Design review: a 65-residue minibinder against dTDP-4-dehydrorhamnose 3,5-epimerase

The target is a bacterial dTDP-4-dehydrorhamnose 3,5-epimerase.

Target sequence: MSKVLDQIKFIKQPIINVEGGNVFRIMKKSDFEEFNFKEAYFSSIDFNFIKGWKMQLKMSSNICVPTGNVKFTFVSEDFKKHKTFLIGEDNYGIITIPPKVWYSFKGISEKTSLILNIANSEHNVNDIKKINLDEFPLKITL
Starting binder: TQAEIYLLEKKVEGRAYKKLGKDADAKKYNAISKRLAEVIKKKGLENADHEKVSAAVDDVIKEFQ

Predicted complex (target, then binder):
């Protein structure tokens, strides 16, 4: 049974409107006291491109999309359950992702979407599983 | 809810196609969004689990192929 998918949480965050440029709140230590930060990085995705499938074996992530909009699809390790989240300018917040969940993501805004990952481990290729999009066992529309 | 996420996705996609000048695709995705809202209401899927909503989304998309 996929209790891992139930651990995926979306936490809405404010965009504070100010003249000349908005403030996109991300996270405070006080709200994430048990999260042990190790690495942060941006990635991007263009409209209609799909990336995945990947699984982090050890990394937990807090992800936001301050520019654009991205649809994330998560699949349980046994390929039987899935969940979808839309994160970006139209639904801004932090999504908390545990290890050992398959994920793919699709850019759904006309402009390139920017994705911030705040992680509790450093990137390590030996801790990542991959399956090509066309070889994934679960057939879902992305 | 999962239903709200899929409805938002189709709305965002329609808007993206419009901004790219792809009016036929924008019209298609706006129609998909409207039809999906009708199906969600008709089948009582407003609070359904992800698998049921996803299946309904797939069925709606097939209507526009």
């Amino acid at each position: 049974m996929s209790k891992v998918l139930d651990q995926i949480k979306f936490i809405k965050q404010p965009i504070i409107n100010v003249e000349g440029g908005n403030v996109f709140r991300i996270m405070k230590k006080s709200d994430f006291e048990e999260f042990n930060f190790k690495e942060a990085y941006f990635s991007s995705i263009d409209f209609n491109f799909i990336k995945g499938w990947k699984m982090q074996l050890k990394m937990s992530s807090n992800i936001c999309v301050p520019t654009g909009n991205v649809k994330f699809t998560f699949v349980s390790e046994d390929f039987k359950k899935h969940k979808t989240f839309l994160i970006g300018e139209d639904n801004y917040g932090i999504i908390t992702i545990p290890p050992k969940v398959w994920y793919s993501f699709k850019g759904i805004s006309e402009k390139t979407s920017l994705i911030l990952n705040i992680a509790n481990s450093e990137h390590n290729v030996n801790d990542i599983k991959k399956i090509n999009l066309d070889e994934f066992p679960l057939k879902i529309t992305l | 809810t999962q239903a709200e996420i899929y409805l938002l996705e189709k709305k965002v996609e329609g808007r993206a196609y419009k901004k790219l000048g792809k009016d036929a695709d924008a019209k298609k995705y706006n129609a998909i969004s409207k039809r999906l809202a009708e199906v969600i209401k008709k089948k009582g899927l407003e609070n359904a689990d992800h698998e049921k909503v996803s299946a309904a989304v797939d069925d709606v998309i097939k209507e526009f192929q």

Every structure and outcome below was computed, with binding changes judged by a structure prediction model's interface confidence and never measured in the lab.

1. Round 1 combined the binder mutations V12I and H50D. V12, on helix 1, packed against the target's N69, D90 and I108. H50, on helix 3, hydrogen-bonded to H82 and packed along H82, K83 and T84. Together, V12I and H50D were predicted to strongly disfavor complex formation, so the starting design stayed the running best. The model gave no reliable placement, leaving no new contacts to explain the loss.

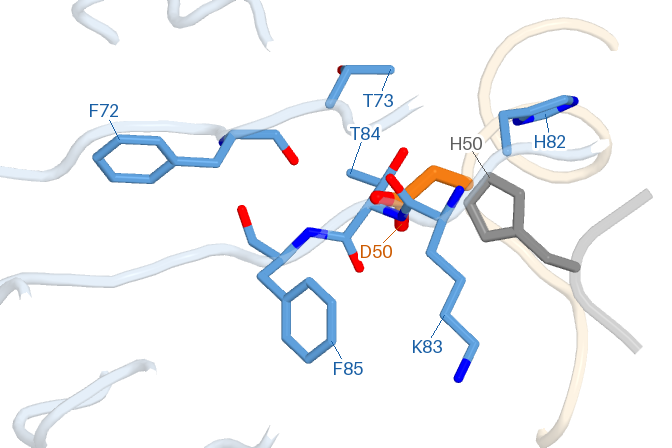
Close-up of H50D laid onto the earlier design's pose, with the old side chain gray, the new one orange, and target residues F72, T73, H82, K83, T84 and F85 blue. These views use one predicted model apiece and draw its polar contacts as dashes; the text goes by what most predictions agree on, which may be fewer bonds.

2. Round 2 tried V12I and H50D again and added Y17N. The helix 1 tyrosine Y17 lay against the target's F47 and hydrogen-bonded to N48. If this triple mutant is tested, it should come out far behind the running best, which was kept. Again no dependable pose emerged. Asparagine offers less surface to F47 than tyrosine does, which may have hurt, but the other two mutations had already failed without it.

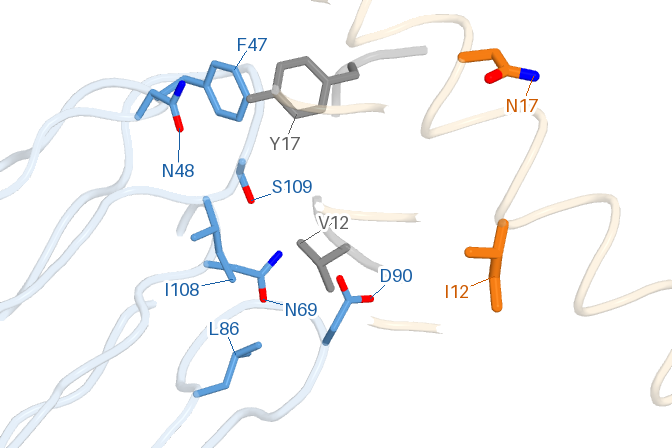
Close-up of V12I and Y17N laid onto the earlier design's pose, with target residues F47, N48, N69, L86, D90, I108 and S109.

3. Round 3 paired L8E with E51D. L8, on helix 1, packed on the target's L86 and D90; E51, on helix 3, only grazed K80, K81 and H82. The predicted binding call for the pair was a large loss, and the running best was unchanged. The interface could not be modelled with confidence. A likely reason is that L8E swapped a greasy contact for a negative charge near the acidic D90.

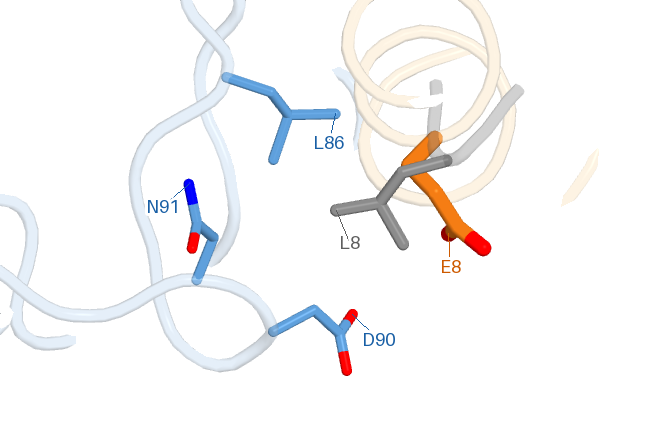
Close-up of L8E laid onto the earlier design's pose, with target residues L86, D90 and N91.

4. Round 4 brought together V12I, K19E and E51R. V12 still sat over the target's N69, D90 and I108, K19 on helix 1 formed a salt bridge with E110, and E51 made only slight contact. With these mutations, the overall complex seemed much more loosely bound in the prediction, and the running best stood. No trustworthy pose was returned. K19E would place like charges together at E110, a plausible contributor.

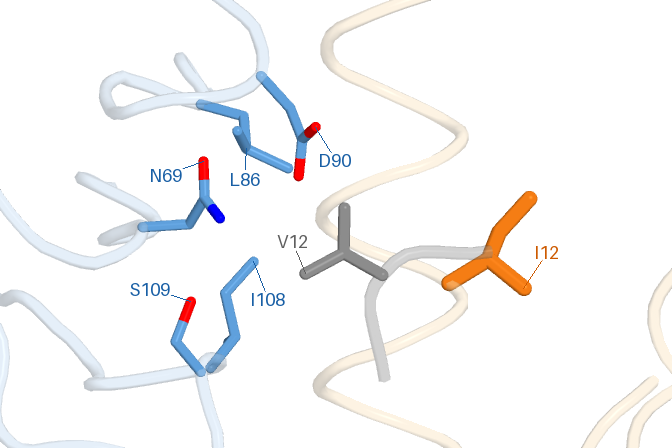
Close-up of V12I laid onto the earlier design's pose, with target residues N69, L86, D90, I108 and S109.

5. Round 5 tested A16G and D58L. A16, on helix 1, packed on the target's F47, S109 and E110, while D58, on helix 3, hydrogen-bonded to T141. The predicted effect of the pair was strongly unfavorable for binding, so neither was carried forward. The pose was too uncertain to read. Leucine cannot make a side-chain hydrogen bond to T141, which may have mattered, but the two mutations were not separated.

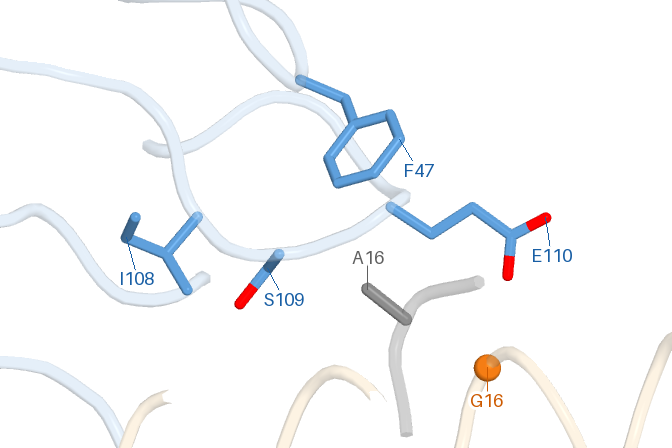
Close-up of A16G, with target residues F47, I108, S109 and E110.

6. Round 6 joined K10F to H50D. K10, on helix 1, had no lasting contact with the target; H50 still touched H82, K83 and T84. The pair was predicted to strongly favor complex formation and became the running best. D50 hydrogen-bonded to H82 and T84 and packed on H82 and K83, while F10 still touched nothing on the target. S54 gained a hydrogen bond to H82, and Y17 lost its bond to N48. An acid plausibly suits the ground beside K83, but H50D had failed in other company, so the credit stays shared.

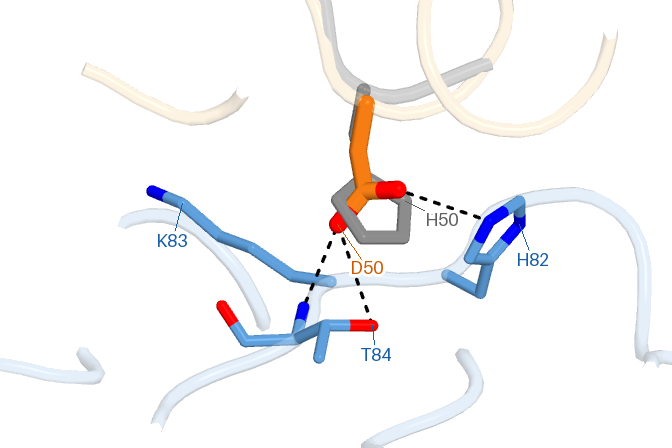
Close-up of H50D, with target residues H82, K83 and T84.

7. Round 7 added T1S and V12I. T1, in the loop at the binder's start, made no steady contact; V12 packed on the target's N69, D90 and I108. If the pair is tested, it should come out ahead of the running best, and it took over that place. I12 kept the valine's contacts and added L86, although D50 lost its hydrogen bond to H82. The larger greasy side chain probably helped here, though V12I had also appeared in three losing combinations.

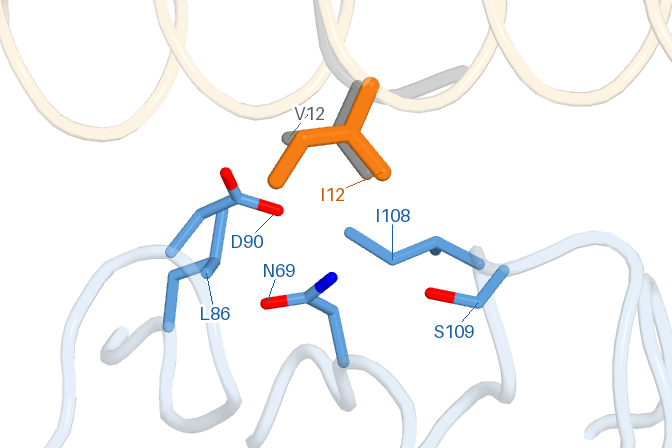
Close-up of V12I, with target residues N69, L86, D90, I108 and S109.

8. Round 8 applied I12V, a return to the original valine, along with Y17N. I12 packed on the target's N69, L86, D90 and I108, and Y17 on F47. The predicted binding call for the two was a large loss, and the running best was retained. The model could not place the complex convincingly. Losing the aromatic ring beside F47 is the likelier problem, since valine had been tolerated at position 12 before.

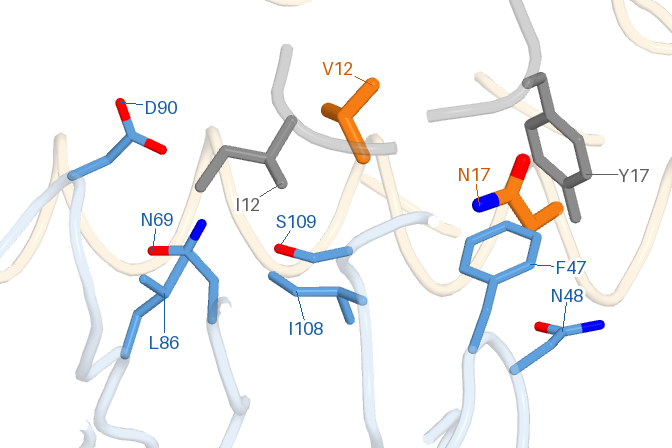
Close-up of I12V and Y17N laid onto the earlier design's pose, with target residues F47, N48, N69, L86, D90, I108 and S109.

9. Round 9 put R15H with E51N. R15, on helix 1, held a salt bridge with the target's D90; E51 packed on K81 and hydrogen-bonded to the backbone of H82. With both mutations, the complex seemed more loosely bound in the prediction, and the running best remained. H15 made no steady contact, while N51 hydrogen-bonded to H82 and the backbone of K80, and I61 newly packed on T141. The lost charge pairing with D90 may explain the drop.

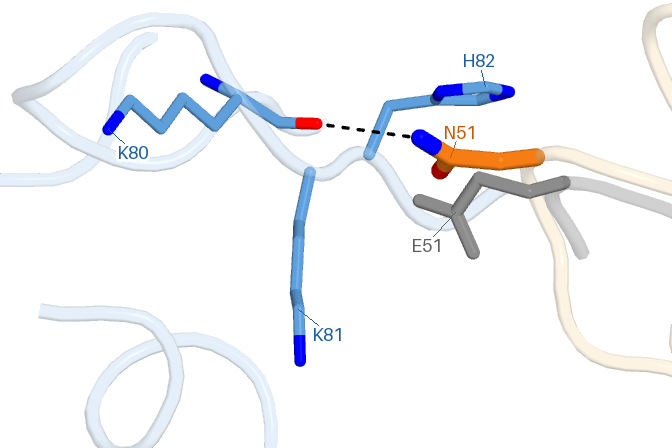
Close-up of E51N, with target residues K80, K81 and H82.

10. Round 10 tried A16R, D50N and E51Q. A16 packed on the target's F47, S109 and E110; D50 hydrogen-bonded to T84 and packed on H82 and K83; E51 touched K81 and H82. The predicted effect was unfavorable for binding, and all three were dropped. R16 gained a salt bridge with E110, but N50 lost its bonds to T84, Q51 kept only faint contact, and E13 lost its salt bridge with K106. Removing two negative charges near K81 and K83 probably cost more than R16 returned.

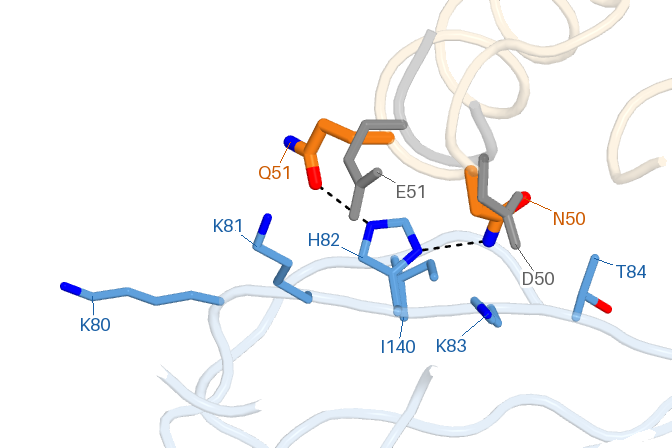
Close-up of D50N and E51Q, with target residues K80, K81, H82, K83, T84 and I140.

11. Round 11 combined E9W, K19R and S54L. On helix 1, E9 formed a salt bridge with the target's K71 and K19 one with E110; on helix 3, S54 hydrogen-bonded to H82. The trio was predicted to favor complex formation and became the running best. W9 packed on K71, I108 and L142, R19 kept the salt bridge, and L54 packed on H82 and I140. Bonds from Y17 to N48 and D50 to H82 also returned. More greasy contact is a reasonable explanation, but no single mutation can claim the gain.

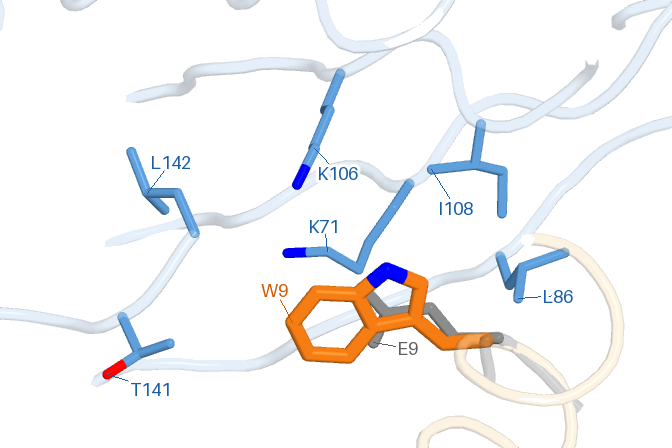
Close-up of E9W, with target residues K71, L86, K106, I108, T141 and L142.

12. Round 12 made Y17I, D49Y and D50S. Y17 packed on the target's F47 and hydrogen-bonded to N48, D49 in the loop before helix 3 brushed K81, and D50 engaged H82, K83 and T84. If this set is tested, it should come out far behind the running best, which was kept. No usable pose resulted. Isoleucine lacks the hydroxyl and ring of tyrosine, and serine lacks the charge of aspartate; either loss could have contributed.

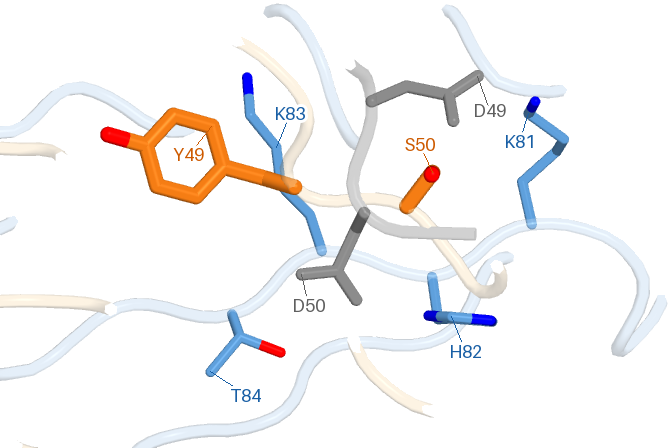
Close-up of D50S and D49Y laid onto the earlier design's pose, with target residues K81, H82, K83 and T84.

13. Round 13 changed I12Q, E13D and E51A. I12 packed on the target's N69, L86, D90 and I108; E13, on helix 1, held a salt bridge with K106; E51 held one with K81. The predicted binding call was a large loss, and the running best stayed. The model showed no clear interface. Polar glutamine in a greasy contact and the missing charge at position 51 are both plausible causes.

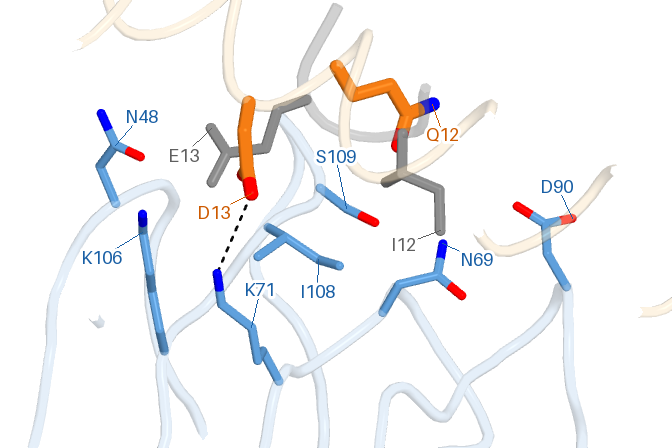
Close-up of E13D and I12Q, with target residues N48, N69, K71, D90, K106, I108 and S109.

14. Round 14 tested I5S and D58N. I5, on helix 1, packed on the target's T84 and F85, and D58 hydrogen-bonded to T141. With the pair, the complex seemed much more loosely bound in the prediction, and neither was kept. N58 preserved its bond to T141. S5 gained a hydrogen bond to the backbone of T84 but lost the packing, and D50 lost its contacts with H82. The lost greasy surface at position 5 is the likelier cause.

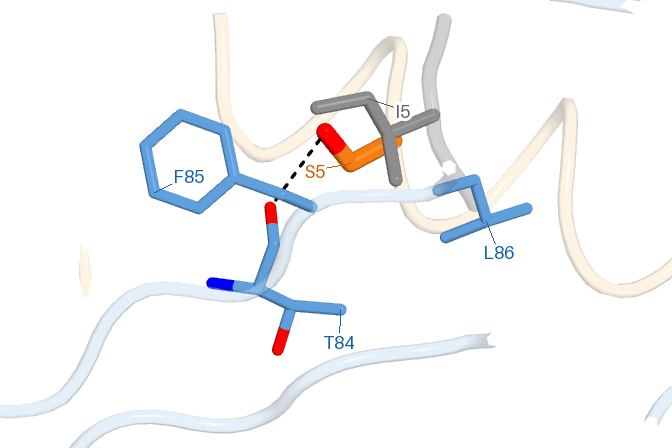
Close-up of I5S, with target residues T84, F85 and L86.

15. Round 15 paired Y6F with R15I. Y6, on helix 1, hydrogen-bonded to the target's T84 and packed on it; R15 held its salt bridge with D90. The predicted effect was strongly unfavorable for binding, so the running best stood. F6 still packed on T84 without the hydrogen bond, and I15 made no steady contact. D50 gained a salt bridge with K83 but lost its hold on H82. Losing two polar links probably weakened the interface.

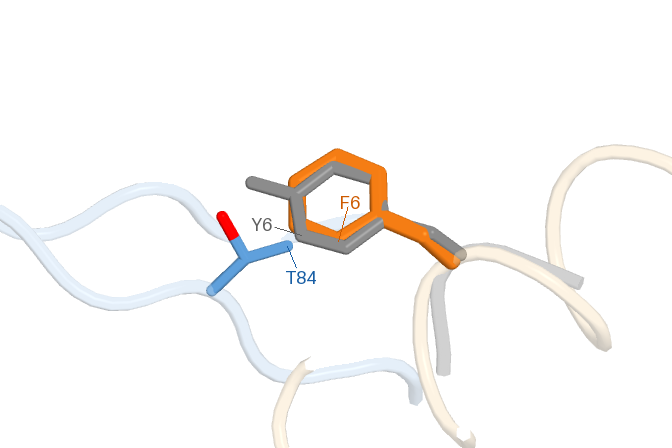
Close-up of Y6F, with target residue T84.

16. Round 16 combined L8Q, L20M and D50E. On helix 1, L8 packed on the target's L86 and L20 on F47 and E110; D50 engaged H82, K83 and T84. The trio was predicted to disfavor complex formation, and the running best was unchanged. All three new residues kept their predecessors' contacts, and E50 added packing on T84. Q2, however, lost its hydrogen bond to the backbone of T84, and I12 no longer reached L86. The contacts do not clearly explain the loss.

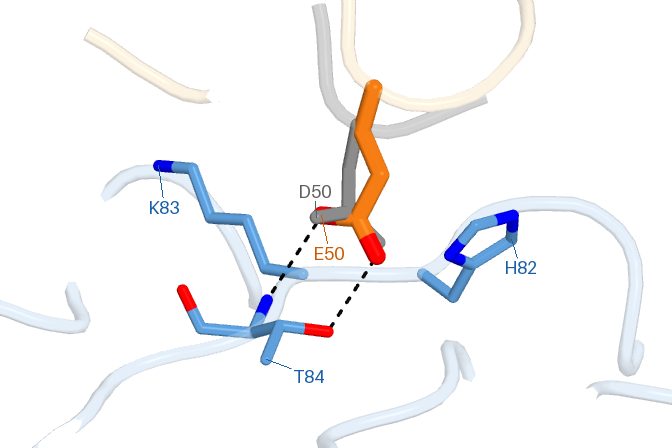
Close-up of D50E, with target residues H82, K83 and T84.

17. Round 17 joined D50R to E51L. D50 bonded to the target's H82 and T84 and packed on H82 and K83; E51 held a salt bridge with K81. If the pair is tested, it should come out far behind the running best, which was retained. R50 hydrogen-bonded to the backbone of H82 but sat close to the like-charged K83, and L51 scarcely met H82. Replacing two acids beside lysines with a positive and a neutral residue is a likely reason.

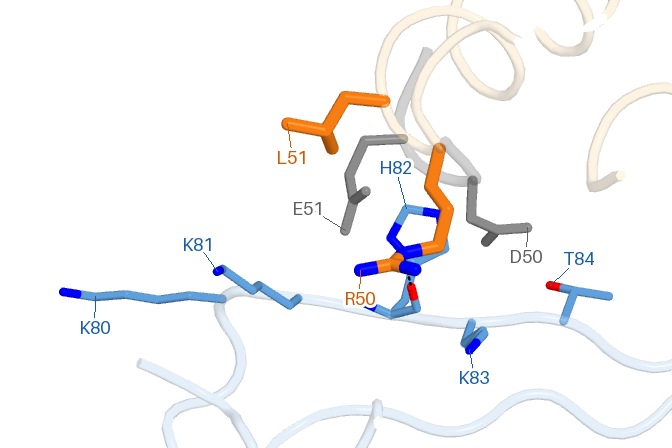
Close-up of D50R and E51L, with target residues K80, K81, H82, K83 and T84.

18. Round 18 made I5R, W9Q and D50T. I5 packed on the target's T84 and F85, W9 on K71, I108 and L142, and D50 engaged H82, K83 and T84. The predicted binding call was a large loss, and none was carried forward. R5 kept F85 and bonded to the backbone of T84; Q9 bonded to K71 but lost I108 and L142; T50 only packed on H82. Less greasy contact and a lost negative charge probably both hurt.

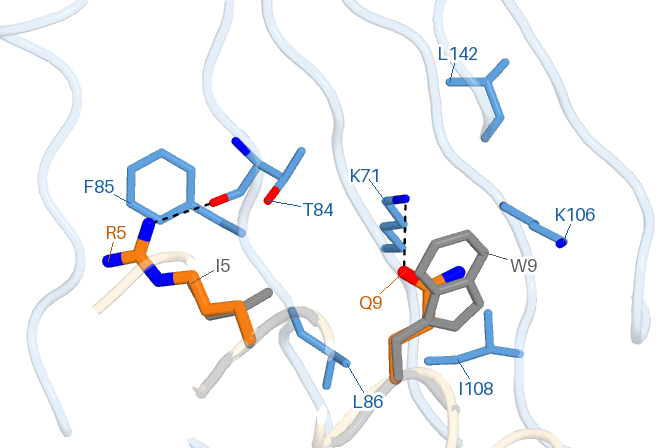
Close-up of W9Q and I5R, with target residues K71, T84, F85, L86, K106, I108 and L142.

The overall best was therefore the round 11 design, predicted to be far better than the start. It carries T1S, E9W, K10F, V12I, K19R, H50D and S54L.

Final binder: SQAEIYLLWFKIEGRAYKRLGKDADAKKYNAISKRLAEVIKKKGLENADDEKVLAAVDDVIKEFQ

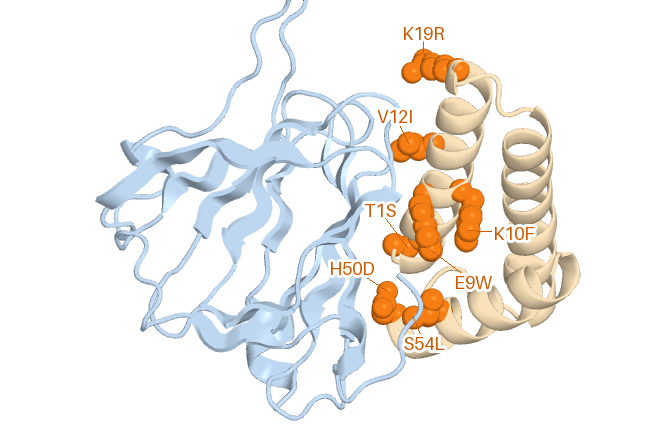
The whole final complex, with the target pale blue, the binder pale orange, and the side chains that differ from the start shown as orange spheres.

What this target wants from a binder, as far as the predictions go, is a largely greasy helix 1 edged with well-placed charges, and an acidic start to helix 3. Because every round changed several residues at once, these are leanings rather than proofs.

Along helix 1, the predictions favor greasy side chains at 5, 8, 9 and 12, facing the target's T84, F85, L86, I108 and L142. Polar or charged replacements there appeared only in losing rounds, apart from the original E9. Isoleucine at 12 depended on its company. Tyrosine is favored at 17, against F47 and N48, and at 6, beside T84. Small alanine is the safer choice at 16, where glycine and arginine both sat in losing sets.

Charges should oppose the target's own: positive at 15 for D90 and at 19 for E110, negative at 13 for K106. On helix 3, aspartate at 50 and glutamate at 51 suit the stretch from K81 to T84. Every replacement tried for either residue in the later designs fell in a losing round, even the conservative D50E. Leucine at 54 came with a gain, and aspartate at 58 keeps a bond to T141.

The main things to avoid are an acid near D90 or E110, a positive charge near K83, and hydrogen bonds bought at the price of greasy contact. Positions 1 and 10 touched nothing on the target, so their part in the gains remains unexplained.